# A nanobody against the epsilon subunit of an F-type ATPase

A site made of strands and loops poses a mixed chemical problem: its exposed backbone needs hydrogen-bond partners, while its side chains place nonpolar surface next to acidic groups that are costly to remove from water. The site considered here lies on subunit epsilon of the F-type H+-transporting ATPase from Eubacteriales. All structures and binding outcomes below are computed predictions, and none comes from an experiment.

Target sequence: MKTFPLIISSPDGDLFRGDAGMLILRGTEGDLAIMAGHVPFVTAVVRSNCVVITDTDERKEGVIESGLLTVDADKTTVLTSALTWNK

Starting nanobody: QVQLQESGGGLVQPGGSLRLSCAASGSTGGIDIMGWYRQDPGKGRELVALIDTEGSTDYAGSVKGRFTISRDNAKNTVYLEMSSLKPEDTAVYYCNARRFLGPNIILMFWGQGTQVTVSS

Modelled complex:
């Protein structure tokens, strides 16, 4: 699986920073899966399960409370009020 | 927005057959993959079958040979023909549609589910 730079940040600091193969979370129009690519995209994020598949194929799951997802040519960024990882 | 409406669930005896339907309405342009998932009692939701716009299919091993997925692109409707039904097929069956917003972004829609019960 091809990877992309992913940053998930809160006012208290980064909650994830690294390469990811996939990001799954819920936007205002429905559930989204984000993979490596260059198509620009922006959406509000609603309270939902958030899944990150890492560059080593590890699955990280958590609950994201809210946020803004931005996908651009260089990276994917999620700005959130809170993300609580399971485990 | 895409709305998915499922129908065709019900109670059936082991060895019986059912046909599920799911019609997509609303902004249905760009739906690339449709399919079915199910949630067994006491288990998580699992993939049952997928079909793309060209008719290429993929099935879970547990239903291969017994279930057939088909699609009417003109009606934005997907069907699941279920035969040789077993008690372990008892689940809520969910319709799923996937729209690619680009090669790297998938928007997914879900129906509310239809109950299938296989019981003697």
């Amino acid at each position: 699986m091809k990877t992309f730079p992913l940053i998930i940040s809160s006012p208290d600091g980064d909650l994830f920073r690294g390469d990811a193969g996939m990001l799954i979370l819920r936007g205002t129009e429905g559930d989204l899966a984000i993979m490596a690519g260059h198509v620009p995209f922006v959406t509000a994020v609603v309270r939902s399960n958030c899944v990150v598949i890492t560059d080593t194929d590890e699955r990280k799951e958590g609950v994201i409370e809210s946020g803004l997802l931005t996908v651009d040519a260089d990276k994917t960024t999620v700005l959130t009020s809170a993300l609580t990882w399971n485990k | 927005q895409v709305q998915l409406q499922e129908s065709g669930g019900g109670l059936v005896q082991p060895g019986g057959s059912l046909r599920l339907s799911c019609a997509a309405s609303g902004s249905t342009g760009g739906i690339d993959i449709m399919g079915w998932y199910r949630q067994d009692p006491g288990k998580g939701r699992e993939l049952v079958a997928l079909i793309d716009t060209e008719g290429s299919t993929d099935y879970a091993g547990s239903v291969k040979g017994r279930f057939t997925i088909s699609r009417d692109n003109a009606k934005n409707t997907v069907y699941l023909e279920m035969s040789s039904l077993k008690p372990e097929d008892t689940a809520v069956y969910y319709c799923n549609a996937r729209r690619f917003l680009g090669p790297n972004i998938i928007l997914m829609f879900w129906g509310q589910g239809t109950q299938v019960t296989v019981s003697s």

Numbering runs sequentially along each chain and follows no antibody scheme. Target residues are always labelled as such; all others belong to the nanobody.

In the starting model, CDR3 lies along the target, with N104, I106 and M108 hydrogen bonded, backbone to backbone, to target M35, A33 and D31 respectively. Each design is compared with the current lead, initially this nanobody, and its swaps are carried forward only where stated.

## The CDR3 strand and the residues leading into it

The first design, L107T, is predicted to destabilize the complex greatly. L107 rests against target E29, G30 and L32, and with threonine the nanobody can no longer be placed reliably. The shorter, more polar side chain probably covers this patch poorly.

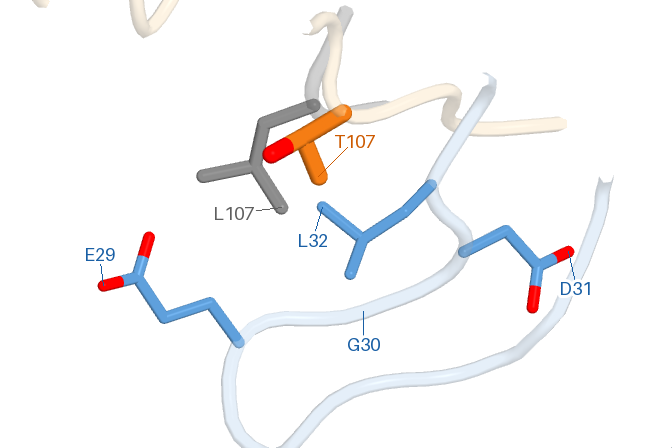
L107T beside target E29, G30 and L32, with the old side chain in gray, the new one in orange and target residues in blue. Dashes in these pictures mark polar contacts in a single prediction; only those that persist from model to model count as bonds in the text.

Pairing I106L with M108R is also predicted to destabilize the complex. Both original residues bond to the target backbone, and I106 touches target M35. The variant has no dependable pose, so neither swap can be singled out.

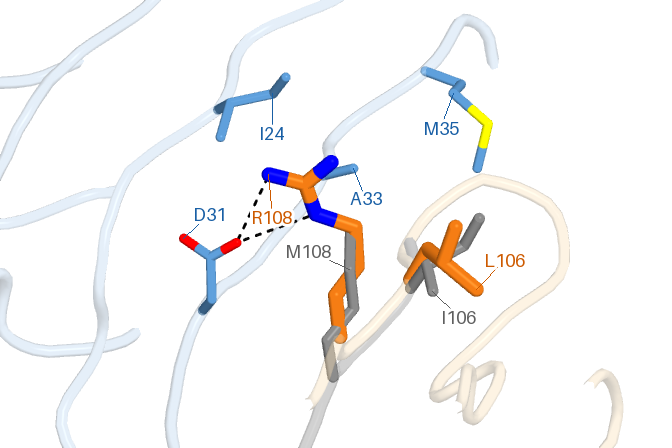
I106L and M108R with target I24, D31, A33 and M35.

Together, E54D, G102Q and I106L are predicted to stabilize the complex, and this design becomes the current lead. Where G102 only grazes target V39, glutamine lies against target V39 and F41 and hydrogen bonds to the backbone of target P40, although P103 eases away from target V39. L106 keeps the contacts of isoleucine, and position 54 in CDR2 has no lasting contact either way. The added surface at 102 is a plausible cause, but the swaps are not separated.

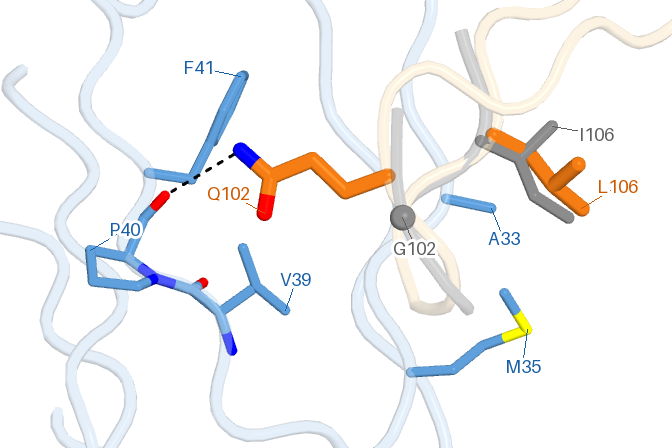
I106L and G102Q with target A33, M35, V39, P40 and F41.

A large destabilization is predicted for F100E, L101F and M108K combined. In the current lead, F100 brushes target M35, L101 meets target F41, and M108 covers target D31 and A33. Adding charges and a bulky ring leaves no credible binding mode, and any of the swaps could be responsible.

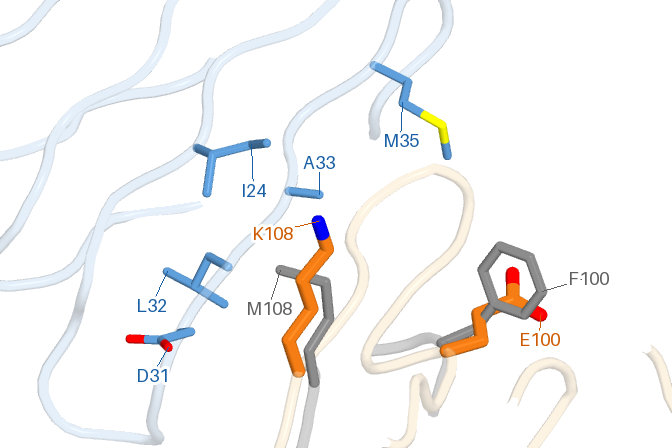
M108K and F100E near target D31, A33 and M35.

L101I with L107P is predicted to destabilize the complex severely. The leucines contact target F41 and the patch around target L32, respectively, and the variant's position is uncertain. Proline may distort the backbone between the hydrogen-bonded residues 106 and 108, though L101I could contribute.

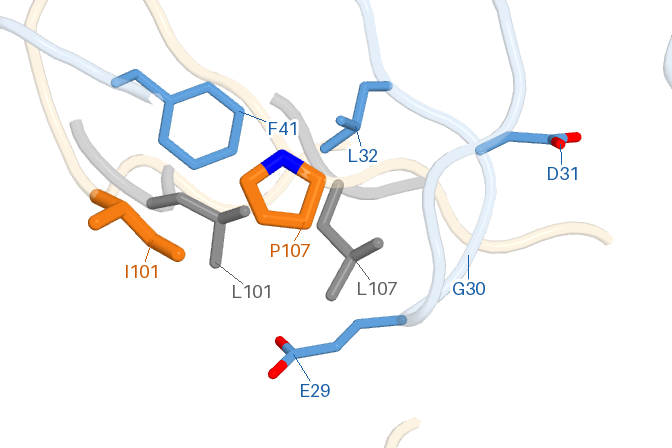
L107P and L101I with target E29, G30, L32 and F41.

On its own, I105G brings a large predicted destabilization. I105 sits against target I34 and F41, and no reliable pose remains without it. Glycine removes that nonpolar contact and probably loosens the backbone too.

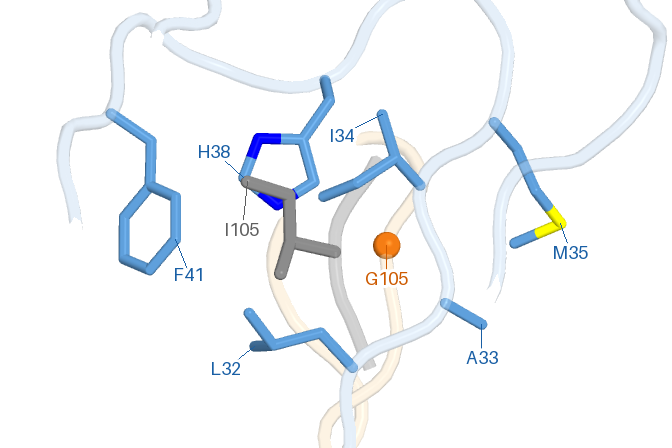
I105G near target L32, I34 and F41.

Q102A leaves predicted stability essentially unchanged, so the current lead keeps glutamine. Alanine still touches target V39 but gives up target F41 and the bond to target P40, while framework residue W110 gains a hydrogen bond to target D31. Either glutamine's extra contacts are worth little or the new bond offsets their loss.

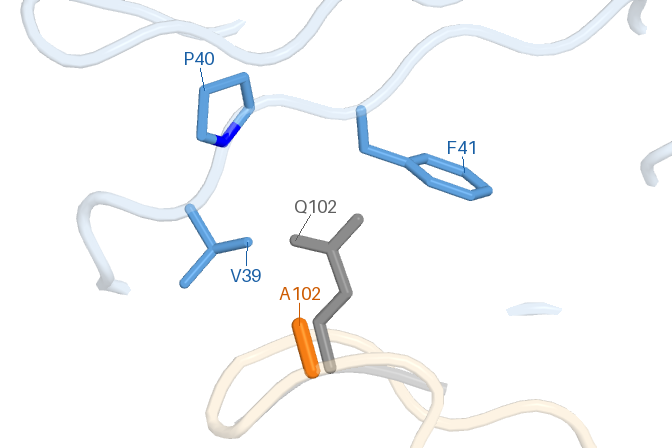
Q102A beside target V39, P40 and F41.

The design carrying P103R and N104Y is predicted to destabilize the complex. P103 makes only glancing contact, whereas N104 hydrogen bonds to the backbone of target M35 and fits against target M35, A36 and G37. Tyrosine may be too large for this loop, but the variant lacks a trustworthy pose, and losing proline's rigidity could also matter.

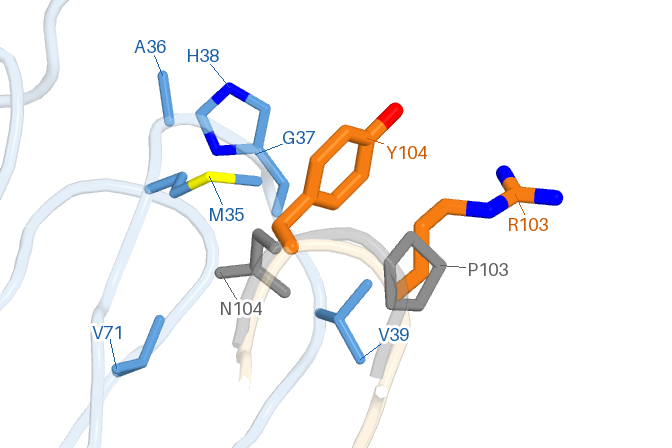
N104Y and P103R with target M35, A36, G37 and V39.

## The periphery and the CDR3 contact face

G30S and R98Q are together predicted to stabilize the complex, and both enter the current lead. Neither position, in CDR1 and CDR3 respectively, holds a contact with the target before or after. W110 gains a hydrogen bond to target D31, but that bond also accompanies the neutral Q102A, so the contacts do not clearly explain the gain.

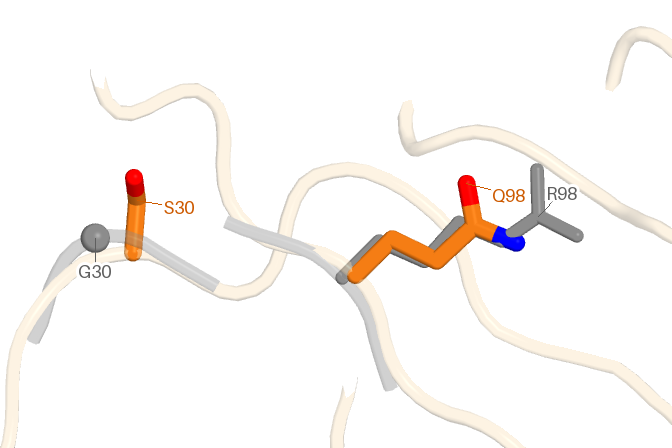
G30S and R98Q in the nanobody, with no target residue near enough to draw.

Destabilization is predicted when L101M is combined with the reversion L106I. L101 now only skims target E29, L32 and F41, and methionine settles more firmly on target F41. Position 106 keeps its bond to target A33 and its contact with target M35, leaving no evident reason for the loss.

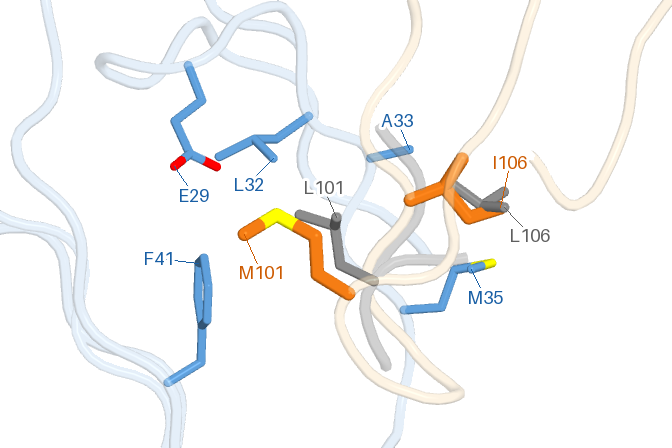
L106I and L101M with target E29, L32, A33, M35 and F41.

L106Y alone is predicted to destabilize the complex. Tyrosine retains the backbone bond and the contact with target M35 and also leans on target A33, but W110 loses its bond to target D31. The ring may shift the neighboring chain enough to outweigh its added contact.

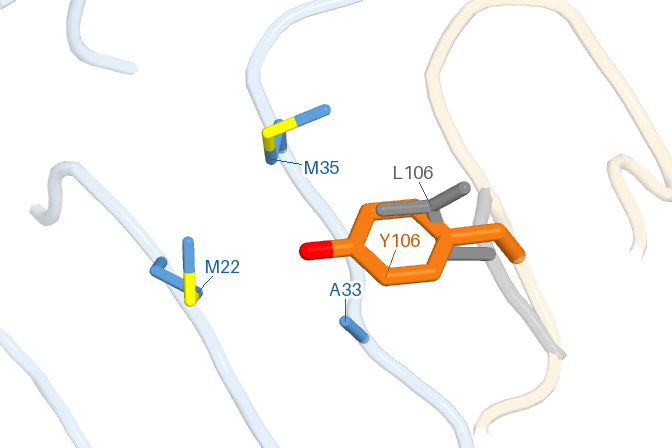
L106Y beside target M22, A33 and M35.

M108R alone is predicted to stabilize the complex and joins the current lead. Methionine lies against target D31 and A33; arginine lies against target I24 and D31, keeps the backbone bond and adds a salt bridge to target D31. Elsewhere, L101 gains contact with target E29 and I105 loses target I34. Charge pairing is the likely benefit. The same residues at 106 and 108 are unfavorable in the starting nanobody, which suggests that their value depends on the other swaps now present.

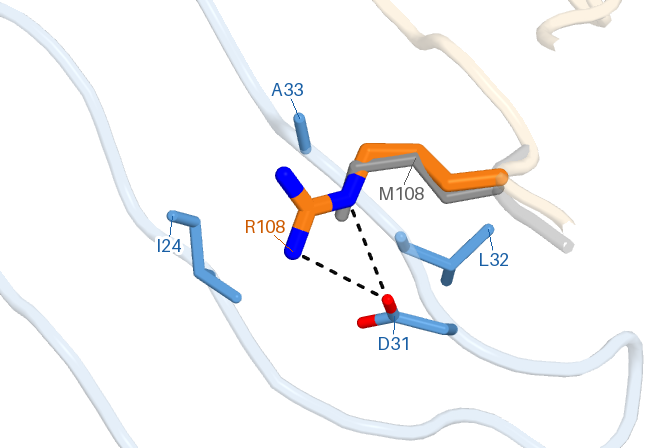
M108R with target I24, D31, L32 and A33.

For I105Q with L107F, the prediction is a strongly destabilized complex. I105 contacts target F41, and L107 contacts target E29, G30 and L32, but the variant adopts no well-defined pose. A polar amide at one nonpolar position and a rigid ring at the other could each disturb the fit.

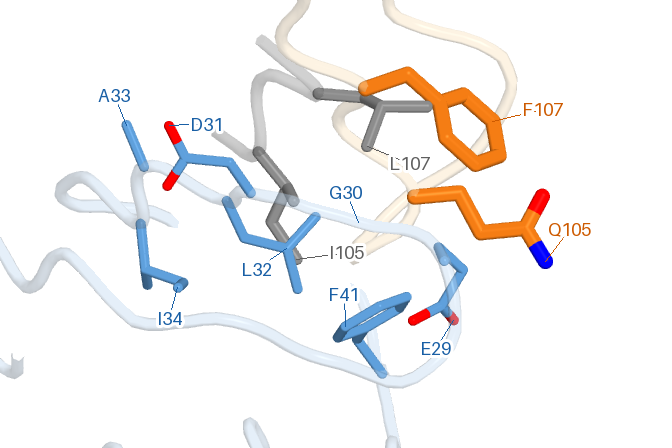
L107F and I105Q, overlaid on the earlier design's pose, near target E29, G30, L32 and F41.

G29D makes no appreciable difference to predicted stability and is not kept. This CDR1 position has no persistent target contact as either glycine or aspartate, which probably explains why the charge is tolerated.

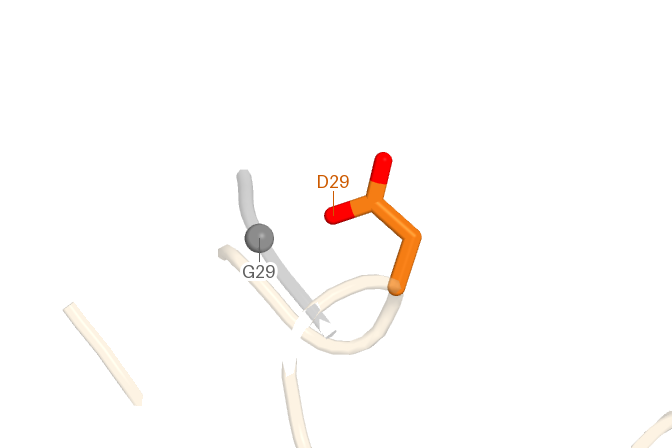
G29D, with the old nanobody overlaid on the new pose and no target residue near enough to draw.

## The CDR3 leucines and their neighbors

L101V and L106M are jointly predicted to destabilize the complex greatly. The shorter valine loses target E29, and methionine keeps the backbone bond but rests on target A33 instead of target M35. New contacts from N104 to target M35 and from I105 to target I34 apparently fail to compensate.

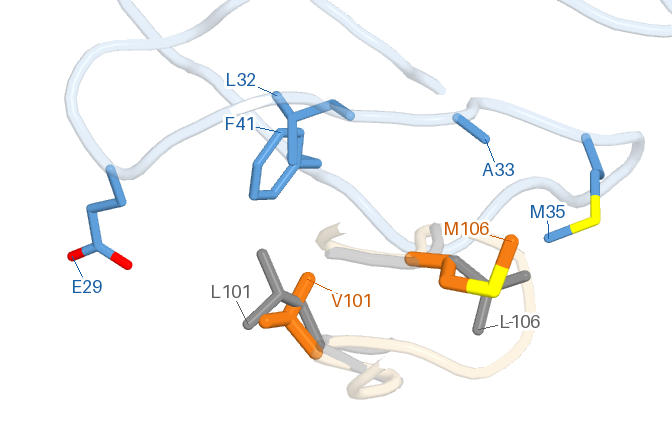
L106M and L101V with target E29, A33, M35 and F41.

Combining F100L with L107M gives another large predicted destabilization. Position 100 loses its light touch on target M35, and M107 reaches target E29 and L32 but not target G30. L101 also leaves target E29, while P103 gains target V39. A poorer fit around target G30 may contribute, although F100L cannot be excluded.

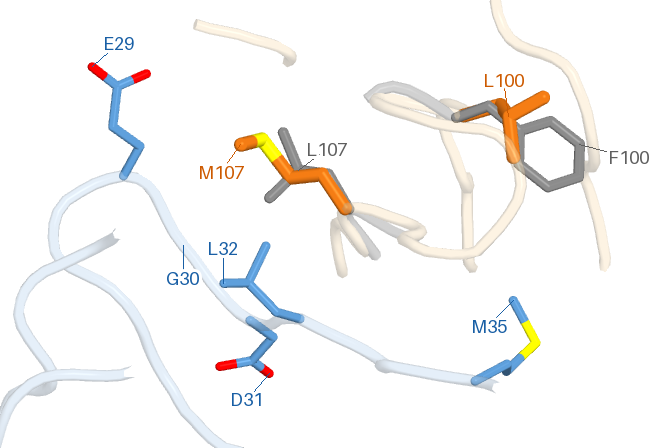
L107M and F100L with target E29, G30, L32 and M35.

With L101Y, L107I and R108Y, the complex is predicted to be sharply destabilized. Y108 keeps the backbone bond to target D31 but cannot form the salt bridge, I107 loses target E29, and Y101 trades target E29 for target F41. Q102, L106 and W110 also shed contacts, while I105 regains target I34. The disruption is too widespread to assign to one swap.

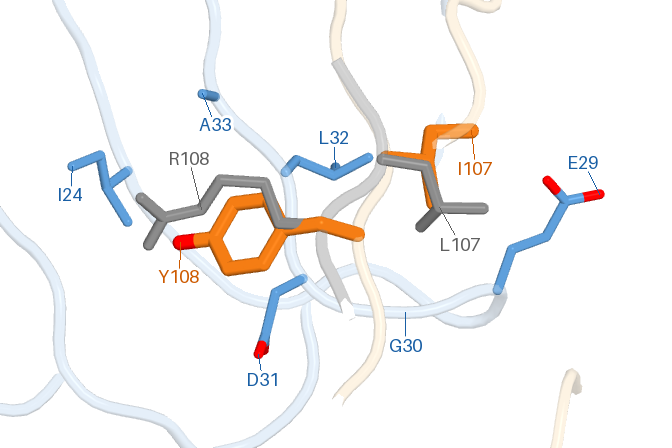
R108Y and L107I with target I24, E29, G30, D31 and L32.

The single swap L107Y is predicted to destabilize the complex greatly. Tyrosine touches target E29, G30 and L32 just as leucine does. L101 loses target E29, while I105 and L106 gain contact with target I34 and A33, respectively. These modest shifts do not account for so large a loss, and the shape of the side chain may matter more than which residues it reaches.

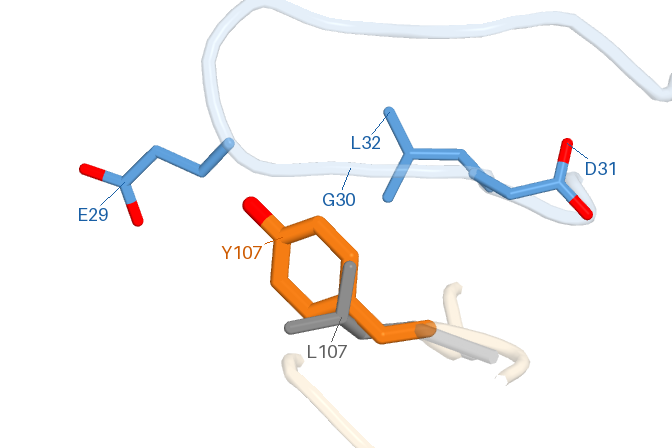
L107Y beside target E29, G30, D31 and L32.

A design with L101V, L106F and R108K is predicted to destabilize the complex severely. The replaced residues engage target E29, M35 and D31, respectively, and the variant cannot be positioned with confidence. Lysine preserves the positive charge, so charge at 108 seems insufficient to sustain this combination.

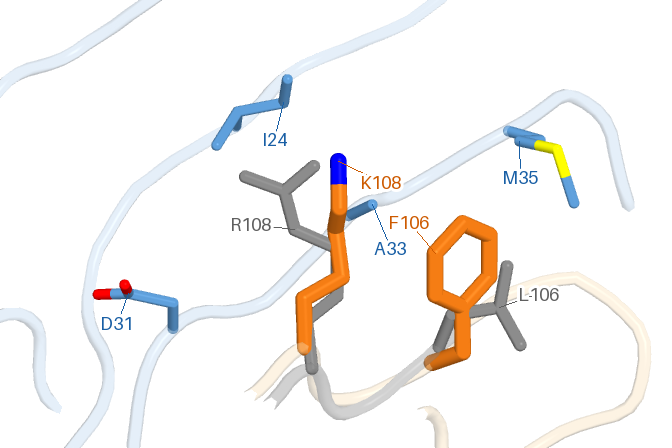
L106F and R108K with target I24, D31, A33 and M35.

## The interface as a whole

The best design overall carries G30S, E54D, R98Q, G102Q, I106L and M108R. Its complex is predicted to be far more stable than the starting one, and its interface is modelled with moderate confidence.

Final nanobody: QVQLQESGGGLVQPGGSLRLSCAASGSTGSIDIMGWYRQDPGKGRELVALIDTDGSTDYAGSVKGRFTISRDNAKNTVYLEMSSLKPEDTAVYYCNAQRFLQPNILLRFWGQGTQVTVSS

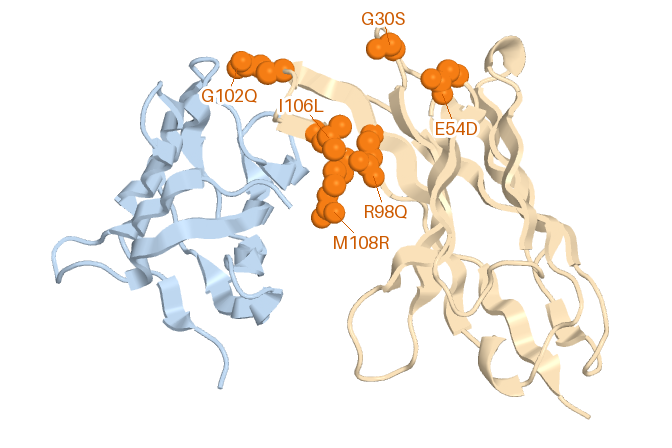
The final complex, with the target in pale blue, the nanobody in pale orange and side chains that differ from the start as orange spheres.

The predictions favor a CDR3 whose backbone at 104, 106 and 108 pairs with target M35, A33 and D31, with aliphatic side chains in between. The clearest preference is for leucine at 107, against target E29, G30 and L32: threonine and tyrosine are each very costly alone, as is every combination that replaces it. Position 105 appears to need a nonpolar side chain such as isoleucine against target F41. At 106, leucine over target M35 is preferred to tyrosine. At 108, arginine is favored opposite target D31, with W110 bonding to the same residue, although this benefit appears only in the later background.

The case for retaining F100, L101, P103 and N104 is weaker, because their replacements occur only alongside other swaps. Position 102 accepts glutamine or alanine against target V39, and residues outside the contact face can matter for reasons the contacts do not reveal. The predictions argue most directly against removing the side chain at 105, placing a small polar residue at 107, or introducing tyrosine at 106 or 107.